# Fitting a minibinder to a MarR family protein

Small side chains give a binder little to grip, while charged groups and exposed backbone need compensation for any water they give up. This site on a MarR family protein from Nocardia presents both problems to a 92-residue minibinder. All structures and outcomes here are predicted, and none is measured.

Target sequence: MTITEARVMAAVKQHGPQSIAEVAANTGLSPRSVRGAVDELAYRGWLRRSGDHWDFTENGRAYINTPRGRNALDVPPLKAQAR

Starting binder: SNYSDDEILQLILAAVINAGSEEEFNEIMAILEKSAAPYLSEEDIKELQEILLAIKNGASVKPFMEFVVENPKAEDALKAFYKELEKARAAQ

Predicted starting complex, target first:
Amino acid sequence: MTITEARVMAAVKQHGPQSIAEVAANTGLSPRSVRGAVDELAYRGWLRRSGDHWDFTENGRAYINTPRGRNALDVPPLKAQAR
Amino acid sequence: SNYSDDEILQLILAAVINAGSEEEFNEIMAILEKSAAPYLSEEDIKELQEILLAIKNGASVKPFMEFVVENPKAEDALKAFYKELEKARAAQ
């Protein structure tokens, strides 16, 4: 799992289901980077689309609640942040 | 001197938020208009400028991210804009 993917998963964990634009706003990642990460996480079966929002699958939610998942999601914020 | 796509968007937002005067903000918007013209329509550039003005005045960055999602060429436009903005700042 890349640091970008970890930031996306952490944002969905913190804020609940989110659109691409909402994840971008909450993480500081570009929408292009967010879409790439979401596509990979969906391919792994950890995220799925519901309307305009992305949320954890049952498997994704199980992963983030393991010790390994919690450690993987403990990533530093993006440095060049706007408010 | 080489910033990632994520960093470029954050640096643009920081430049807009930290513009110290209306004159400085208008200069930044003039650079945006010229540099984004190959990628975005005049109407879309005007919408982007209004979104950035609102952000400077304390509004959420969410409409900016929505604009970028809705306009497939917007990130390329913003990369071109940042390059020209850095040139203008280096010349001061």
């Amino acid at each position: 799992m890349t640091i970008t993917e970890a930031r996306v998963m952490a944002a969905v964990k913190q804020h609940g289901p989110q659109s691409i634009a909402e994840v971008a706003a909450n993480t500081g990642l570009s929408p292009r980077s967010v879409r790439g990460a979401v596509d990979e996480l969906a391919y792994r079966g950890w995220l799925r689309r519901s309307g305009d929002h992305w949320d954890f699958t049952e498997n994704g939610r199980a992963y983030i609640n393991t010790p390994r998942g919690r450690n993987a999601l403990d990533v530093p914020p993006l440095k060049a942040q706007a408010r | 001197s080489n910033y990632s796509d994520d960093e470029i968007l954050q640096l643009i937002l920081a430049a807009v938020i930290n513009a110290g005067s209306e004159e400085e903000f208008n200069e930044i918007m003039a650079i945006l208009e010229k540099s984004a013209a190959p990628y975005l329509s005049e109407e879309d550039i005007k919408e982007l400028q209004e979104i950035l003005l609102a952000i400077k005045n304390g509004a959420s960055v969410k409409p900016f991210m929505e604009f970028v999602v809705e306009n497939p060429k917007a990130e390329d436009a913003l990369k071109a804009f940042y390059k020209e903005l850095e040139k203008a700042r280096a010349a001061q």

Each mutant is built from the incumbent, the best design so far, and compared with it. Mutations are always in the binder. They come in threes, so an outcome belongs to the whole set.

## Leu9 to Ile, Leu13 to Val, Asn57 to Asp

This set is predicted to be very harmful. Leu9, in helix 1, rests against target Ser30, while the other two positions make no steady contact. The mutant has no reliable placement on the target, perhaps because the beta-branched Ile and Val suit a helix less well.

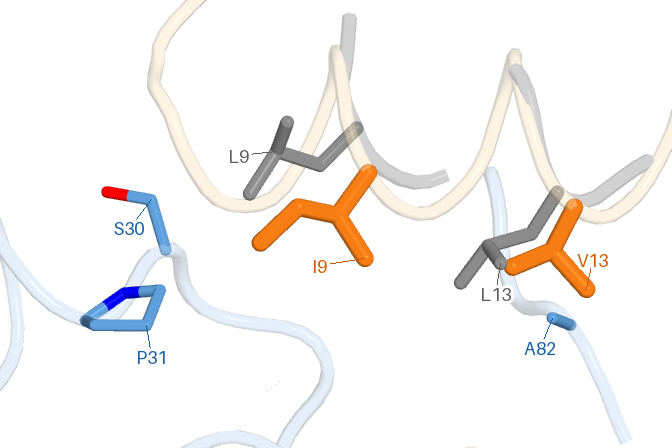
Leu9 to Ile and Leu13 to Val overlaid on the incumbent, with old side chains gray, new ones orange and target Ser30, Pro31 and Ala82 blue. The close-ups each come from a single predicted structure, whose polar contacts are dashed; the discussion ignores those that don't recur across predictions.

## Val61 to Arg, Pro72 to Gly, Glu75 to Leu

The prediction is strongly harmful, with no convincing complex. In the incumbent, Val61 in helix 4 meets target Ala25, loop residue Pro72 grazes target Arg32, and Glu75 in helix 5 hydrogen-bonds to target Ser30 and the Arg32 backbone. A leucine side chain cannot make those bonds, and arginine may crowd the alanine.

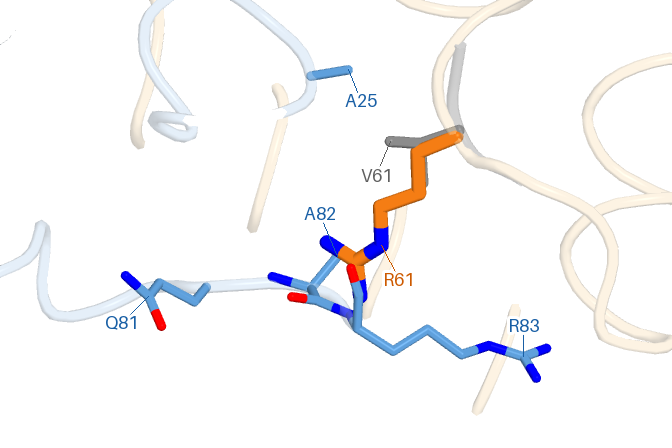
Val61 to Arg, overlaid near target Ala25 and Gln81 through Arg83.

## Lys62 to Gly, Pro72 to Ile, Glu75 to Ala

These mutations are also predicted to be very harmful, leaving the binding position uncertain. Glycine cannot keep Lys62's salt bridge to target Glu22 and may loosen helix 4, while alanine lacks Glu75's hydrogen-bonding carboxylate.

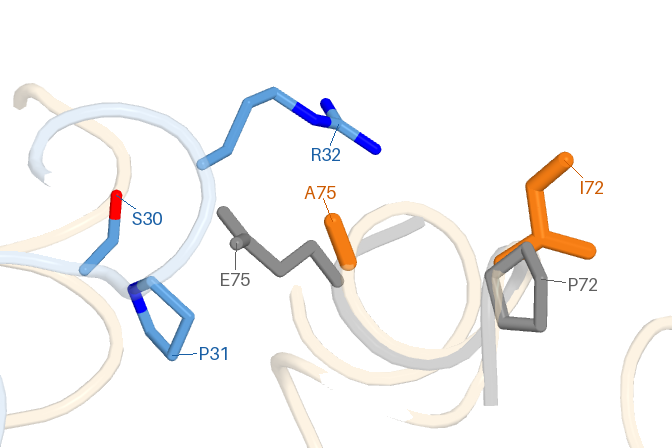
Glu75 to Ala and Pro72 to Ile, overlaid near target Ser30 through Arg32.

## Asp6 to Gly, Lys62 to Met, Glu75 to Ser

A large harmful effect is predicted. Asp6, in helix 1, touches target Leu29 and hydrogen-bonds to target Ser30 and Ser33. Removing this carboxylate along with Glu75's may explain why no clear binding mode emerges.

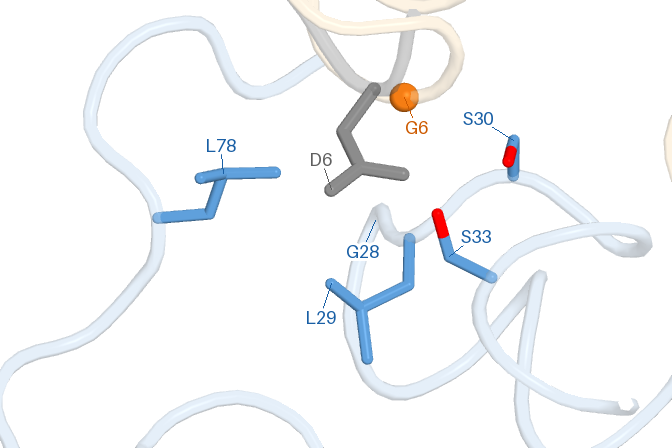
Asp6 to Gly, overlaid near target Leu29, Ser30 and Ser33.

## Gln10 to His, Lys56 to Gly, Val68 to Ala

This mutant is predicted to be very harmful and cannot be placed reliably. Histidine may miss Gln10's hydrogen bond to the target's Gly28 backbone, and alanine offers target Pro31 less surface than Val68 does. Lys56 has no steady target partner.

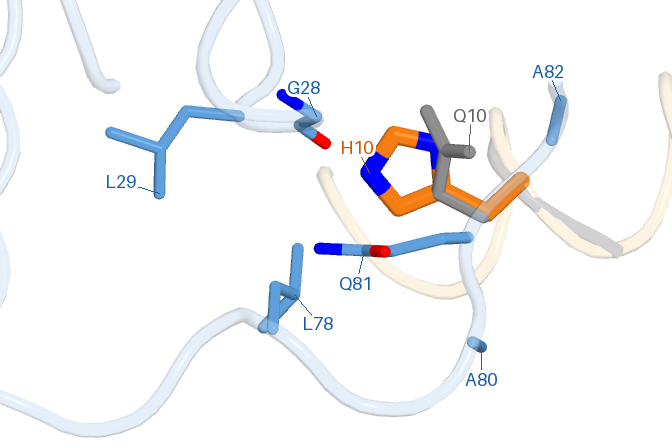
Gln10 to His, overlaid near target Gly28, Leu78 and Ala80.

## Leu9 to Tyr, Ala54 to Gly, Lys62 to Leu

Predicted to be helpful, this set becomes the incumbent. Tyr9 reaches target Pro31 as well as Ser30. Leu62 gives up the salt bridge but lies across target Ala21, Glu22 and Ala25, so broader nonpolar contact may repay the loss. Position 54 remains without steady contact.

Elsewhere, binder Glu75 trades its hydrogen bonds for a salt bridge to target Arg32, and binder Asp76 loses its own bridge there.

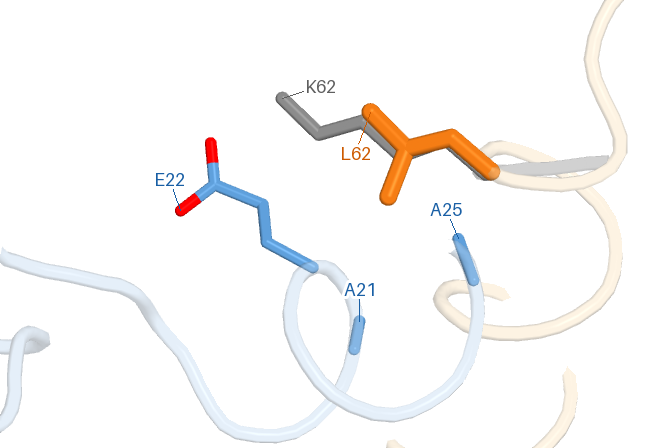
Lys62 to Leu beside target Ala21, Glu22 and Ala25.

## Gln10 to Val, Met65 to Leu, Glu66 to Ser

Together these are predicted to be highly harmful, and no dependable complex results. Valine cannot make Gln10's side-chain hydrogen bond. In helix 4, Met65 spans target Ala21, Ala24, Ala25 and Pro31, and Glu66 touches Ala21; their shorter replacements may fit differently.

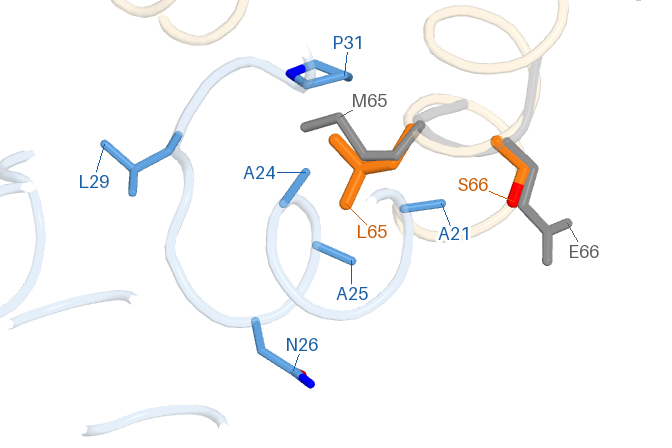
Met65 to Leu and Glu66 to Ser, overlaid near target Ala21, Ala24, Ala25 and Pro31.

## Pro38 to Asp, Met65 to Ala, Val68 to Asp

The combination is predicted to be harmless, changing little, so the incumbent stays. Ala65 keeps only target Ala21, Asp68 still touches target Pro31, and loop position 38 has no steady contact. Methionine's wide reach appears dispensable here.

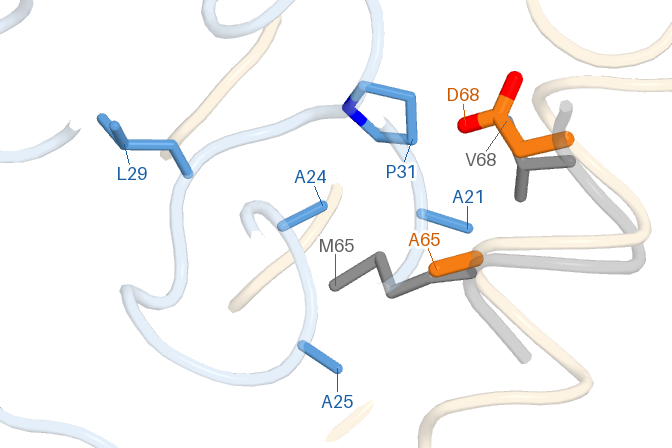
Met65 to Ala and Val68 to Asp near target Ala21 and Pro31.

## Glu47 to Lys, Leu62 to Val, Met65 to Ala

Here the prediction is very harmful, with no trustworthy placement. Shortening both Leu62 and Met65 may leave the target's alanines poorly covered. The charge reversal at position 47 could also matter, although Glu47 makes no steady contact.

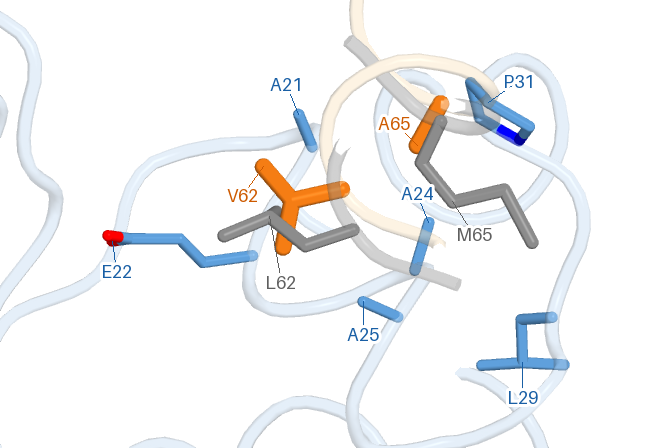
Met65 to Ala and Leu62 to Val near target Ala21, Glu22 and Ala25.

## Asp6 to Pro, Leu11 to Met, Glu66 to Asp

This trio is predicted to be strongly harmful, leaving the complex unresolved. Proline cannot supply Asp6's hydrogen bonds to the target serines, a plausible cause. Leu11's contact with target Gln81 and Glu66's with target Ala21 may suffer too.

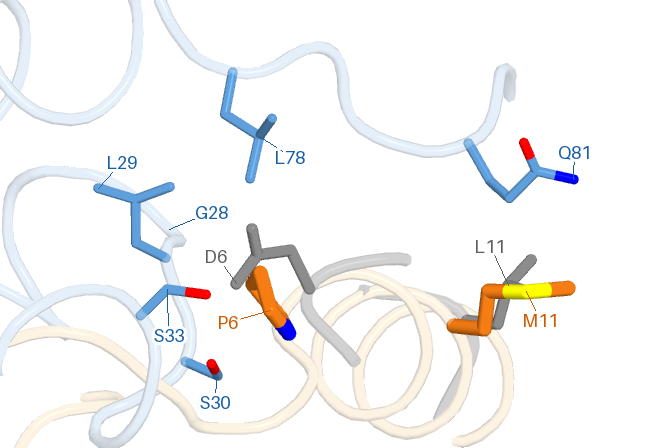
Asp6 to Pro and Leu11 to Met, overlaid near target Ser30, Ser33 and Gln81.

## Gln10 to Arg, Asn18 to Val, Glu66 to Asp

A very harmful result is predicted, again without a reliable complex. Arginine may be too long for Gln10's place beside target Gly28, and aspartate may fall short of target Ala21. Asn18 has no regular target contact.

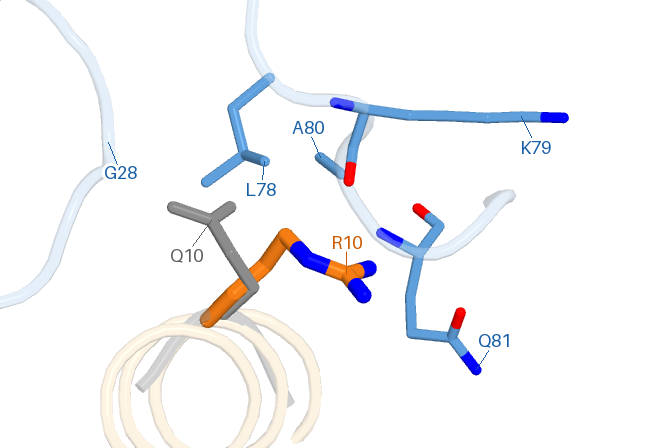
Gln10 to Arg, overlaid near target Gly28 and Leu78 through Gln81.

## Leu11 to Val, Leu62 to Ala, Met65 to His

These changes are predicted to be severely harmful, and the binder finds no clear seat. Trimming the leucines removes surface facing target Gln81 and the patch around Ala21, where a polar histidine ring may also fit poorly.

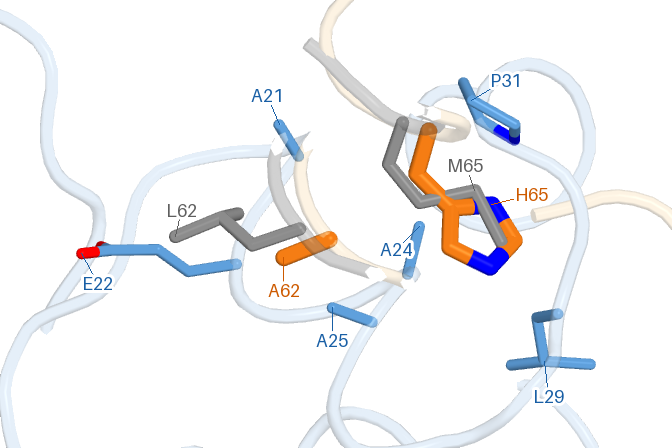
Met65 to His and Leu62 to Ala, overlaid near target Ala21, Glu22 and Ala25.

## Ile17 to Glu, Glu42 to Ala, Met65 to Ala

This set is predicted to be very helpful, and all three mutations carry forward. Local contacts do not explain it: positions 17 and 42 have no steady partners, and Ala65 retains only target Ala21.

The gain may lie elsewhere. Target Arg83 acquires a hydrogen bond from binder Asn2's backbone and a salt bridge with binder Glu7, while Tyr9 adds target Gly28. Against that, Gln10 loses its bond to Gly28, Leu62 leaves target Ala25, and Glu75's salt bridge goes.

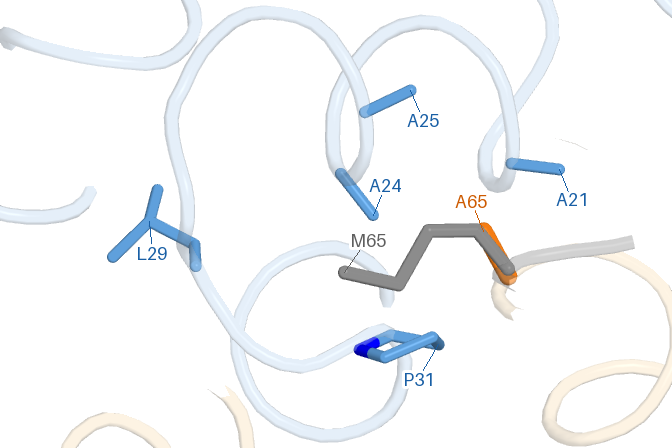
Met65 to Ala near target Ala21, Ala24, Ala25 and Pro31.

## Tyr9 to Leu, Glu66 to Lys, Glu86 to Gln

The predicted effect is very harmful, with no credible binding mode. Tyr9 covers target Gly28 through Pro31, a stretch that probably suits a broad ring better than leucine. Lys66 also reverses a charge beside target Ala21, while Glu86 has no steady contact.

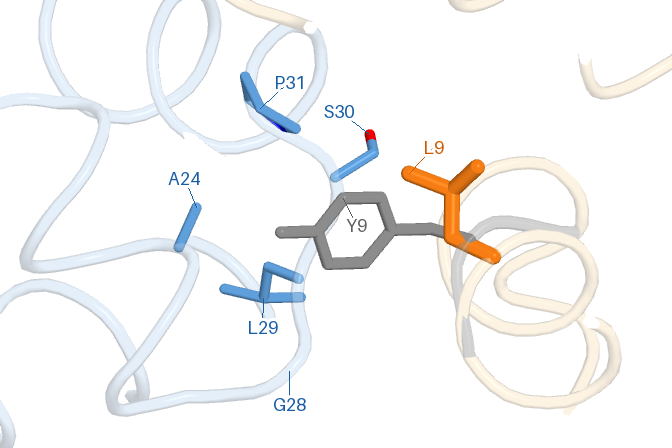
Tyr9 to Leu near target Ala24 and Gly28 through Pro31.

## Asn2 to Asp, Asp6 to Ile, Glu75 to Asp

This mutant is predicted to be highly harmful. Asp2 lets go of target Arg83, and Ile6 touches target Leu29 and Ser33 without Asp6's hydrogen bonds. Asp75 forms a salt bridge with target Arg32 but lacks the hydrogen bonds Glu75 has regained in the incumbent. New contacts, including binder Glu17's bridge to Arg83, apparently cannot compensate.

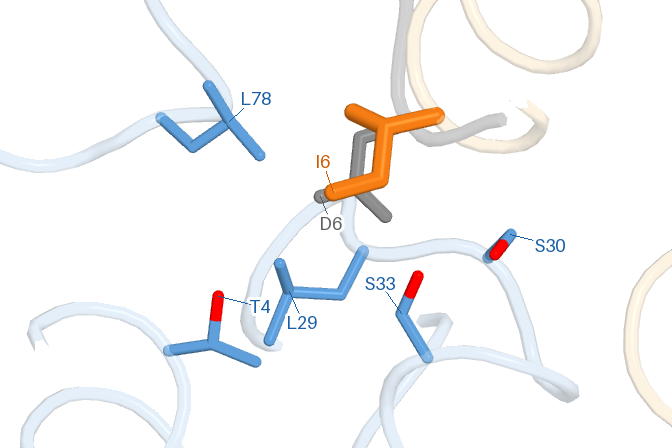
Asp6 to Ile near target Leu29, Ser30 and Ser33.

## Pro72 to Met, Glu75 to Asp, Glu86 to Phe

Prediction marks these as very harmful. Asp75 still touches target Arg32 but seems too short to hydrogen-bond with its backbone or with target Ser30. Met72 and Phe86 make no steady contact, and binder Asn2 and Tyr3 release target Arg83.

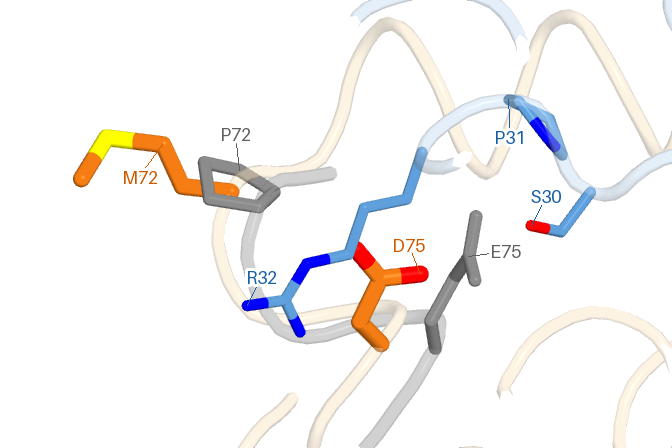
Glu75 to Asp and Pro72 to Met near target Ser30 through Arg32.

## Asp44 to Asn, Val68 to Leu, Pro72 to Glu

These mutations are predicted to be helpful and enter the incumbent. Leu68 keeps the contact with target Pro31, and Glu72's backbone hydrogen-bonds to target Arg32, perhaps because replacing proline frees the loop. Position 44 has no steady partner. Binder Asp5 loses a salt bridge to Arg32, and Asp6 loses its bond to the target's Ser30 side chain.

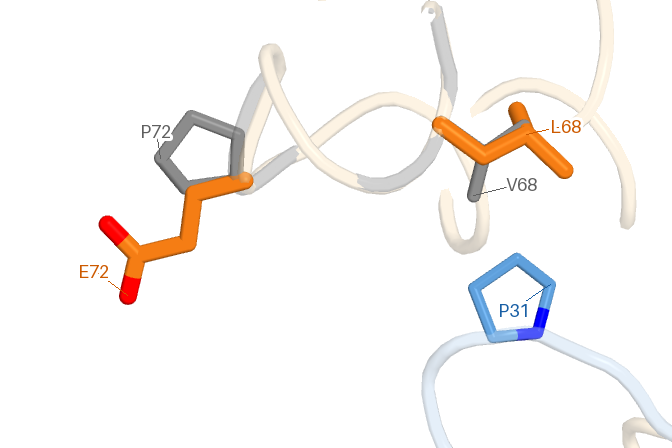
Val68 to Leu and Pro72 to Glu near target Pro31.

## Tyr3 to Gln, Val69 to Tyr, Glu86 to Trp

The set is predicted to be strongly harmful. Tyr3 lies against target Ala82 and Arg83 and bonds to the latter's backbone, whereas Gln3 does neither. Binder Asn2 and Glu7 also lose Arg83, suggesting a looser hold on the target's tail. Bulky Tyr69 keeps target Ile20 and Pro31 but drops Ala21, and Trp86 adds no steady contact.

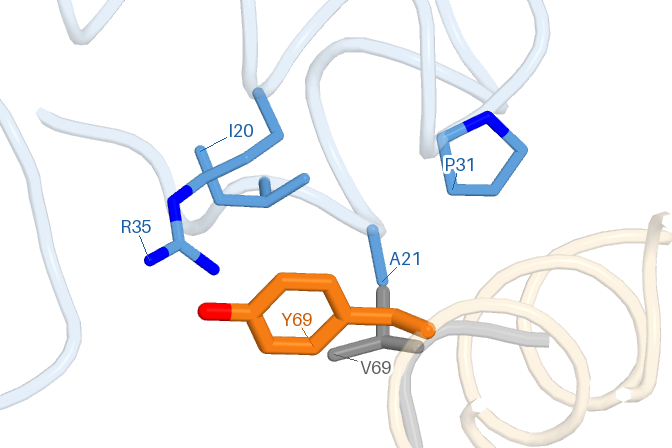
Val69 to Tyr near target Ile20, Ala21, Pro31 and Arg35.

## What this target wants

The best design, predicted to be far better than the start, carries Tyr9, Glu17, Ala42, Asn44, Gly54, Leu62, Ala65, Leu68 and Glu72.

Final binder: SNYSDDEIYQLILAAVENAGSEEEFNEIMAILEKSAAPYLSAENIKELQEILLGIKNGASVLPFAEFLVENEKAEDALKAFYKELEKARAAQ

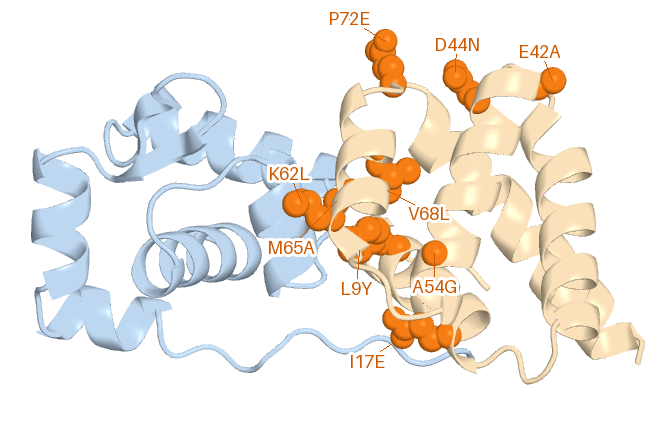
The final complex, with the target pale blue, the binder pale orange and mutated side chains as orange spheres.

The predictions favor carboxylates at binder Asp6 and Glu75, hydrogen-bonding around target Ser30 through Ser33, with binder Asp76 pairing with target Arg32. They favor a broad ring at Tyr9 and modest nonpolar side chains at binder positions 61, 62, 65, 68 and 69, covering the target's alanines and Pro31. They also favor holding the target's tail, Leu78 through Arg83, with polar bonds from binder Asn2, Tyr3, Glu7 and Gln10 and packing from Tyr3 and Leu11.

Although no mutation appears alone, the predictions argue against replacing Asp6, Gln10, Glu66 or Glu75, shrinking Leu62, or giving up the contacts with the target's tail.